# Minibinder mutants against a Bacteroidota IS110-like transposase protein

The target is the transposase IS110-like N-terminal domain-containing protein from Bacteroidota.

Target sequence: MRKIHTHAAGIDIGARKIFVGLEGKEVKSFETFTDDLELAADYLIQNNISTVAMEATGVYWIILYNILQERGIDVWLVDGRSTKQSREEKQM

Starting binder: PLPDFREALALYELMRNVASHQARKLVNARGRMSEEEYRSAANYFLRALGEAFEEYLAEVERTVPEYLDMFREMVREVMDEMRRRLGV

Predicted starting complex, target first:
């Protein structure tokens, strides 16, 4: 039996945009305004995502966490610094 | 951005609620992970929460500095409570 994470997404949080990755899809970006974070939640729901792994960088992860958990999406905080990346999309 | 006291308080309350929710989730999941995995996740969460509160307090200092000592104490209480719940 092979484990497949078809209902999970990864989220990277930058200062002006978040970046949402679904298995088998190109990364999609959203602005960090509340209405845009709600659109990101809609996108996750439309793709049957029930679990998100996201970095806890800055303060925006808290706002996004609240939006996602209100939608019933299970959020897991993961340490993205283990990859030692400085992404151009992430600004503080 | 925190242009006044009411907005600073509202953001604090949001951060406290999210912290409580995440702590409860970790505690509930503890039995489904090794102790090493649990402590790693809990410590990562506490560090991330502490960093978020430091950014928050920096904004409080810029916008409503007359309330900074009050919010510092409130943040400390949240951090202490999260540590207690997580057992780390």

All structures and outcomes here are predictions about the interface, and none rests on an experiment.

## V18→L

On the starting binder, which serves as the template until a mutant improves on it, V18→L is computed to be unfavorable. V18, in helix 1, sits against target I62, Y65 and N66. With leucine, no reliable complex is predicted, which suggests little room for an extra carbon.

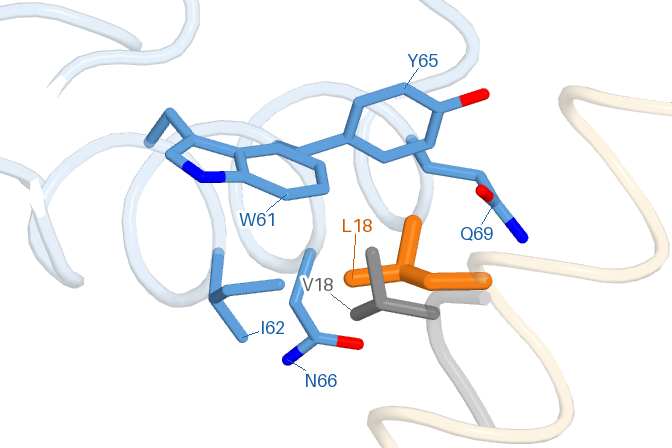
V18→L, with the old side chain gray, the new one orange, and target W61, I62, Y65, N66 and Q69 blue. Throughout, dashed lines are the polar contacts of just the one model drawn; only those that persist from model to model count as bonds in the text.

## E55→Y

The helix 2 mutation E55→Y is computed to be about neutral, so the template stays. Binder E55 rests on target G58, and tyrosine also reaches V59, but the added contact brings no evident benefit.

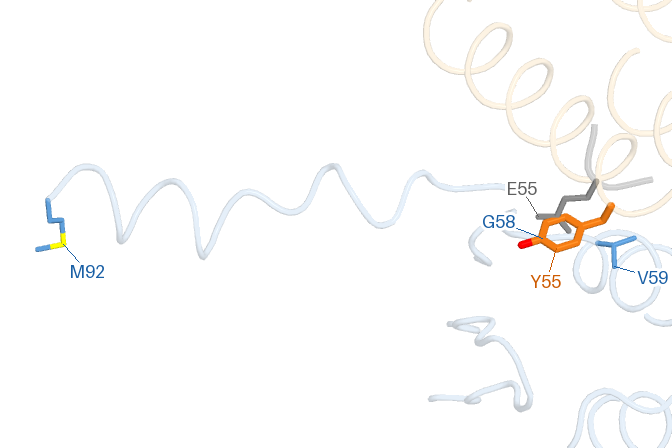
E55→Y with target G58, V59 and M92.

## A48→Y

A48→Y is computed to be strongly unfavorable. The alanine methyl on helix 2 meets target A56 and W61, whereas the tyrosine mutant cannot be placed with confidence. An aromatic ring probably does not fit where the helix passes so close.

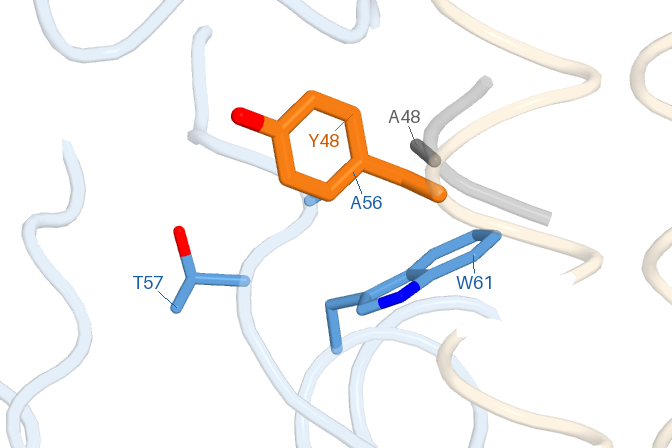
A48→Y beside target A56, T57 and W61.

## L2→S/A48→G

Together, L2→S/A48→G are computed to be favorable, and this mutant becomes the template. Binder position 2 lies in a loop and makes no lasting target contact with either residue. G48 only grazes target A56, G58 and W61. Losing the methyl may let helix 2 settle closer, consistent with the tyrosine result, although neither mutation is tested alone.

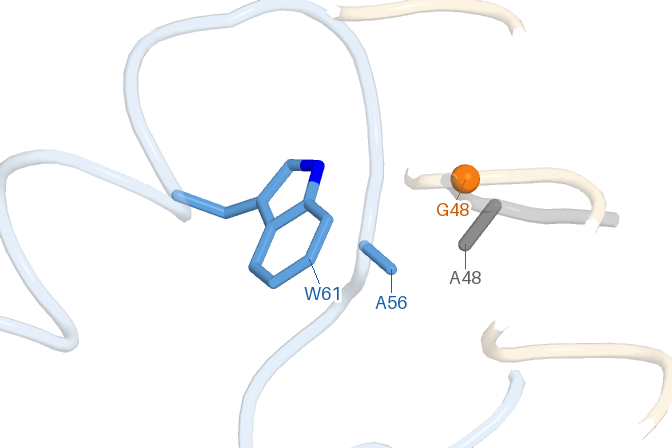
A48→G next to target A56 and W61.

## Y44→E/A52→T

The helix 2 pair Y44→E/A52→T is computed to be highly unfavorable. Binder Y44 hydrogen-bonds to the backbone of target A56 and V78 and also lies against L77 and D79, while binder A52 meets target V59 and I62. The mutant has no dependable binding mode. Glutamate removes the ring and may repel D79, and threonine puts a branched, polar group against nonpolar residues; either could be responsible.

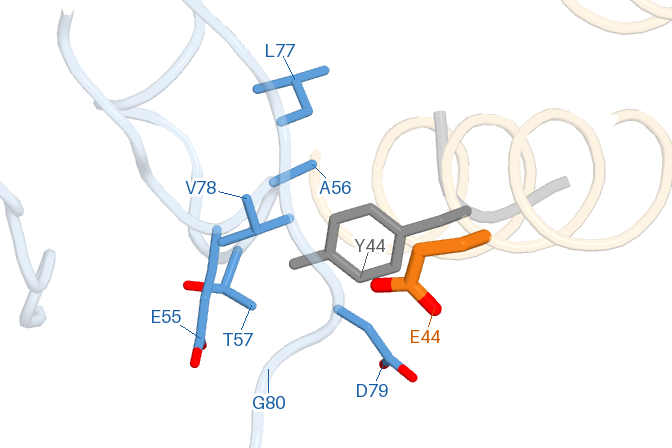
Y44→E among target residues including A56, L77, V78 and D79.

## A52→I

A52→I is computed to be very unfavorable. Alanine fits against target V59 and I62, but isoleucine leaves the binder's placement uncertain. Although it matches these neighbors in hydrophobicity, it is likely too bulky for the gap.

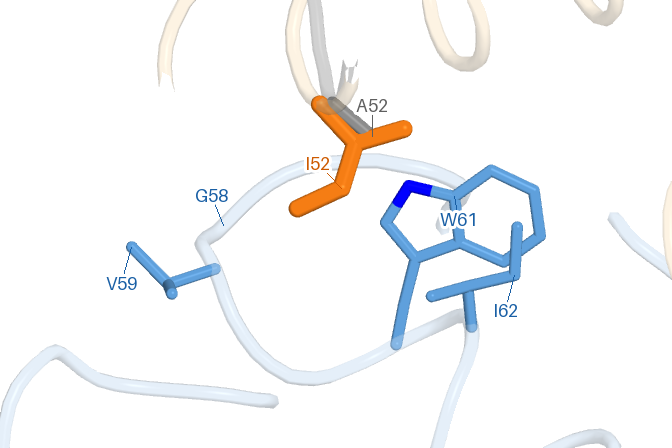
A52→I with target G58, V59, W61 and I62.

## V18→L/E51→Q

Combining V18→L/E51→Q is computed to be strongly unfavorable, and no convincing complex emerges. Binder V18 normally nestles against target I62, Y65 and N66, while E51 on helix 2 merely brushes target A56, T57 and G58. Leucine was already detrimental alone, but the template has since changed, so the larger loss cannot be assigned to glutamine.

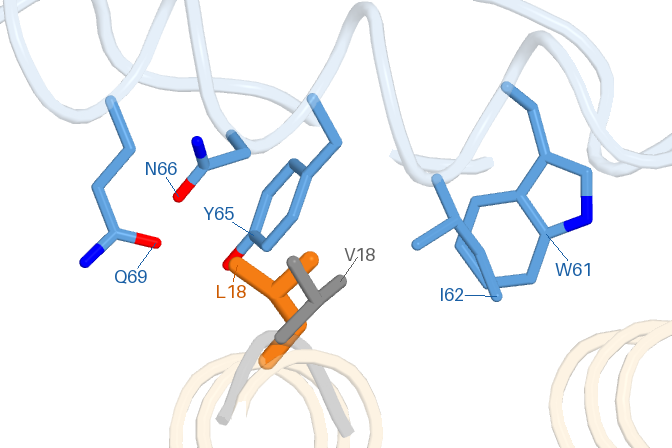
V18→L amid target W61, I62, Y65, N66 and Q69.

## H21→R

In helix 1, H21→R is computed to be highly unfavorable. Histidine lies against target Y65 and Q69 and hydrogen-bonds to both. Arginine trades these contacts for a hydrogen bond to target N66, apparently a poor replacement for the fit of the compact ring.

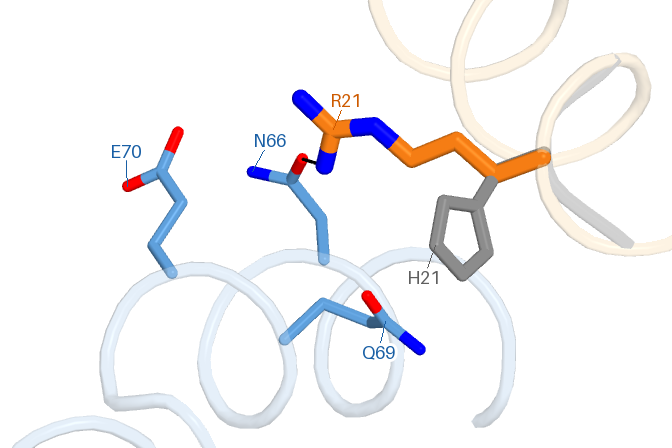
H21→R with target N66, Q69 and E70, the old binder overlaid on the new pose.

## L14→Y/Y44→R

The double mutant L14→Y/Y44→R is computed to be very unfavorable. In the template, L14 on helix 1 touches target N66, and Y44 bonds to the target backbone at A56 and V78. The mutant finds no well-defined position. Arginine could in principle pair with target D79, but it lacks tyrosine's ring, and the added bulk at binder position 14 may also contribute.

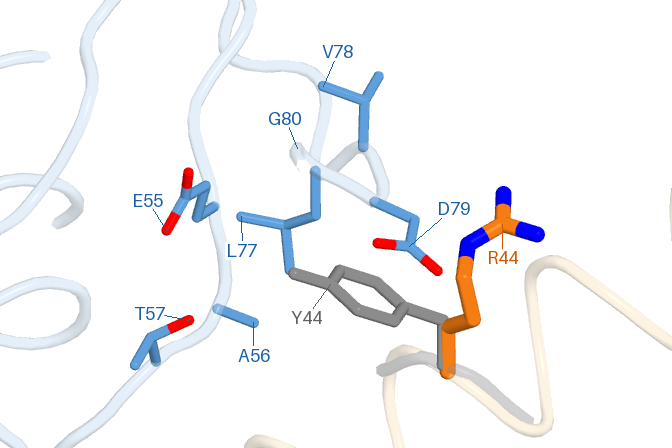
Y44→R near target A56, L77, V78 and D79, the mutant overlaid on the earlier design's pose.

## F45→L

For F45→L, the effect is computed to be strongly unfavorable. F45 on helix 2 leans on target W61, and with leucine the complex is no longer reliably modelled. Hydrophobicity alone seems insufficient here, perhaps because the tryptophan needs a broad aromatic partner.

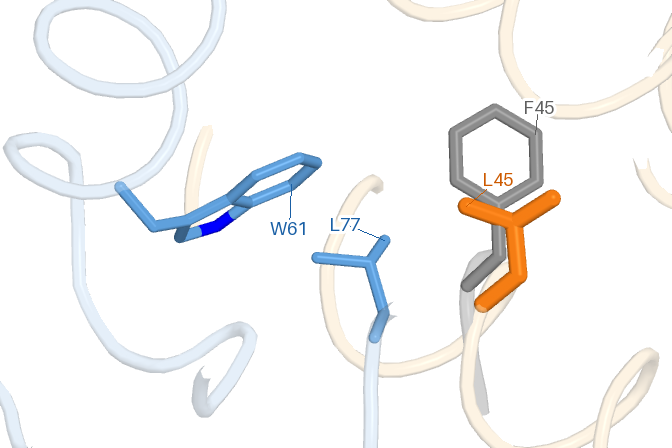
F45→L alongside target W61 and L77.

## E55→R

The charge reversal E55→R is computed to be unfavorable. Binder E55 now rests on both G58 and V59 of the target. Arginine only skims them, and binder A52 also loses its contact with V59. Since tyrosine was tolerated on the earlier template, looser packing is a likelier cause than loss of the negative charge.

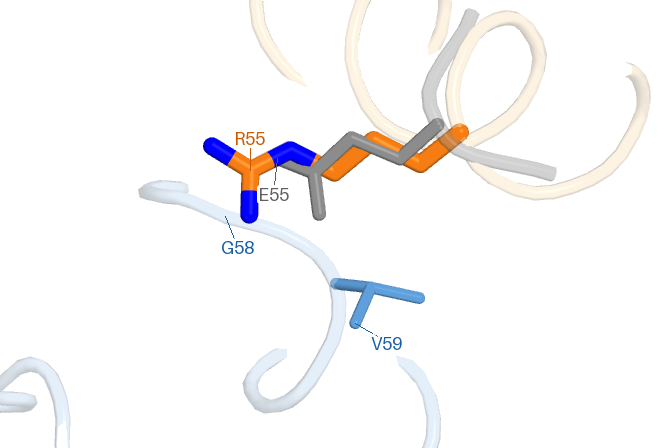
E55→R beside target G58 and V59.

## L14→F

L14→F is computed to be highly unfavorable. Leucine contacts target N66, whereas the phenylalanine mutant yields no trustworthy arrangement. That modest contact does not explain so large a loss, though a rigid ring may be hard to accommodate, as the tyrosine-containing pair also suggests.

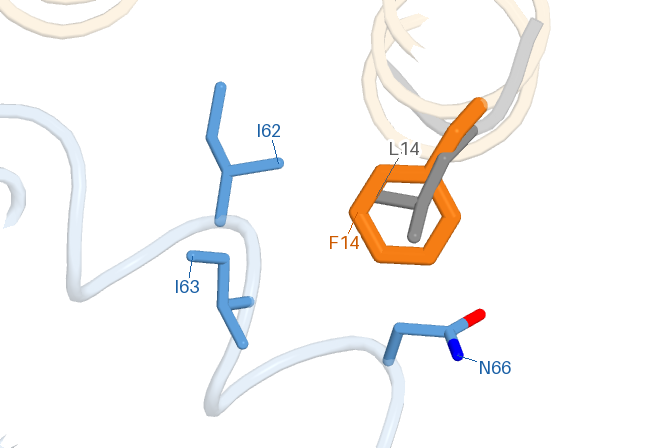
L14→F with target I62, I63 and N66.

## L11→M

L11→M is computed to be favorable and is carried into the template. Leucine at this helix 1 position has no persistent target contact, while methionine reaches target I63. Its longer, flexible side chain plausibly extends the hydrophobic interface without crowding it.

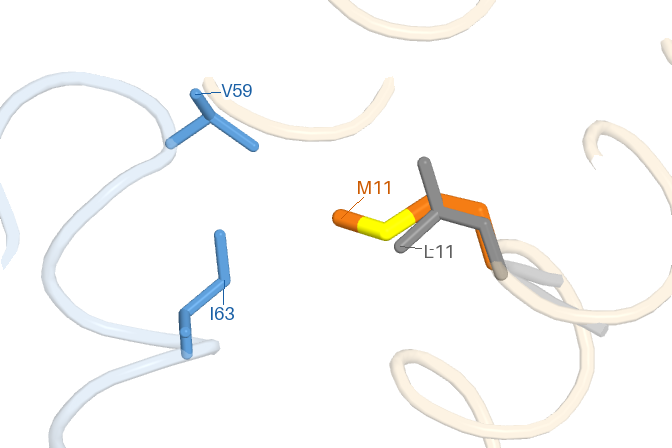
L11→M near target V59 and I63.

## L49→I/A52→G

In helix 2, L49→I/A52→G is computed to be unfavorable. I49 engages target W61 and I62 more fully than leucine does, but G52 keeps only glancing contact with target G58, V59 and I62. Loss of alanine's packing may outweigh the added contact at 49, although the two effects are not separated.

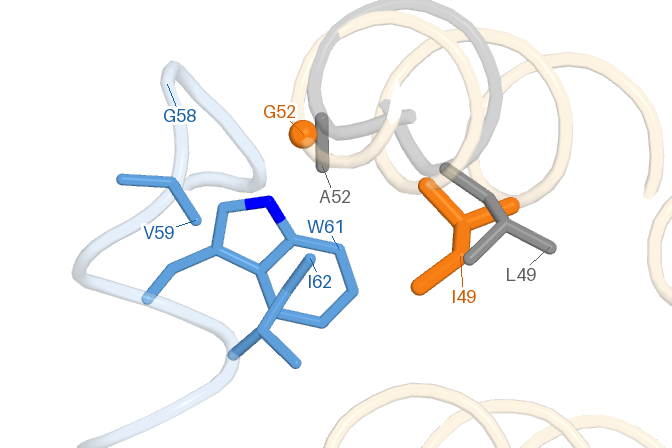
L49→I/A52→G with target G58, V59, W61 and I62.

## H21→E

The mutation H21→E is computed to be unfavorable. In this template, histidine hydrogen-bonds to target Y65 and sits against both Y65 and Q69. Glutamate loses the bond and hardly reaches either residue. With both charges faring worse, histidine's shape and bonding geometry seem to be what matters.

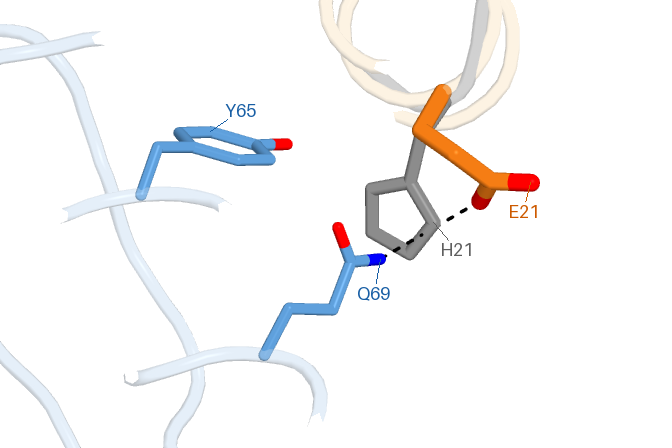
H21→E next to target Y65 and Q69.

## Q22→Y

Q22→Y, in helix 1, is computed to be favorable and joins the template. Glutamine hydrogen-bonds to target Y65 and touches Y65 and L77. Tyrosine gives up that bond but keeps both contacts, adds target W76 and hydrogen-bonds to the L77 backbone. The ring probably suits this largely aromatic and aliphatic patch, while its hydroxyl can satisfy an exposed backbone group.

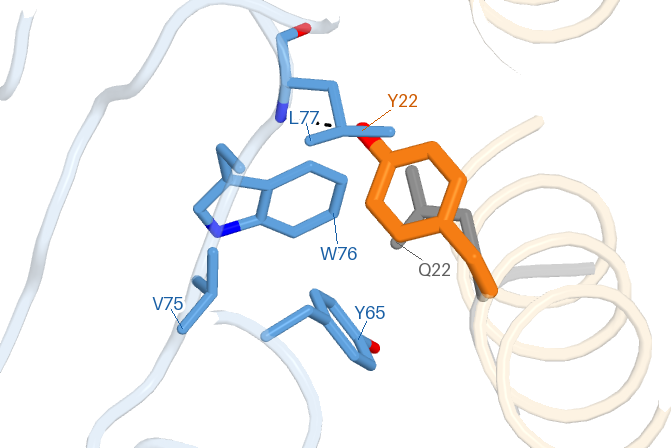
Q22→Y among target Y65, V75, W76 and L77.

## L2→S/L11→M/Q22→Y/A48→G

The best design overall carries L2→S/L11→M/Q22→Y/A48→G. Relative to the start, this set is computed to be strongly favorable, and the interface is predicted with confidence.

Final binder: PSPDFREALAMYELMRNVASHYARKLVNARGRMSEEEYRSAANYFLRGLGEAFEEYLAEVERTVPEYLDMFREMVREVMDEMRRRLGV

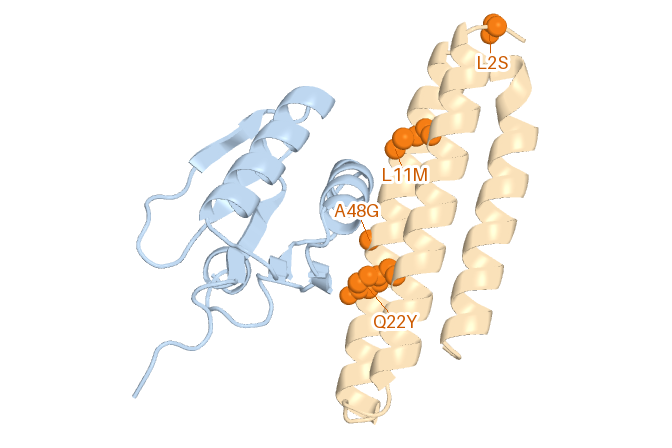
The final complex, with the target pale blue, the binder pale orange and the side chains that differ from the start as orange spheres.

On helix 1, the predictions favor nonaromatic hydrophobic residues facing target I62, I63, Y65 and N66: methionine at 11 and 15, leucine at 14 and a compact valine at 18. Further along, they favor rings that also hydrogen-bond, with H21 on target Y65 and Y22 across target Y65, W76 and L77. Binder K25 forms a salt bridge with target D74 and, with binder A29, contacts target W76, though these two, like M15, are never varied.

On helix 2, the favored pattern is aromatic residues followed by small ones. Binder Y44 bonds to the target backbone at A56 and V78, though it is only mutated in pairs, and F45 and L49 meet target W61. The best design has glycine at 48 and alanine at 52, where the helix appears to run close to the target. Binder position 55 accepts glutamate or tyrosine against target G58 and V59.

The predictions argue against added bulk at binder positions 14, 18, 48 and 52, against giving up the rings at 21, 45 and probably 44, and against arginine at 55.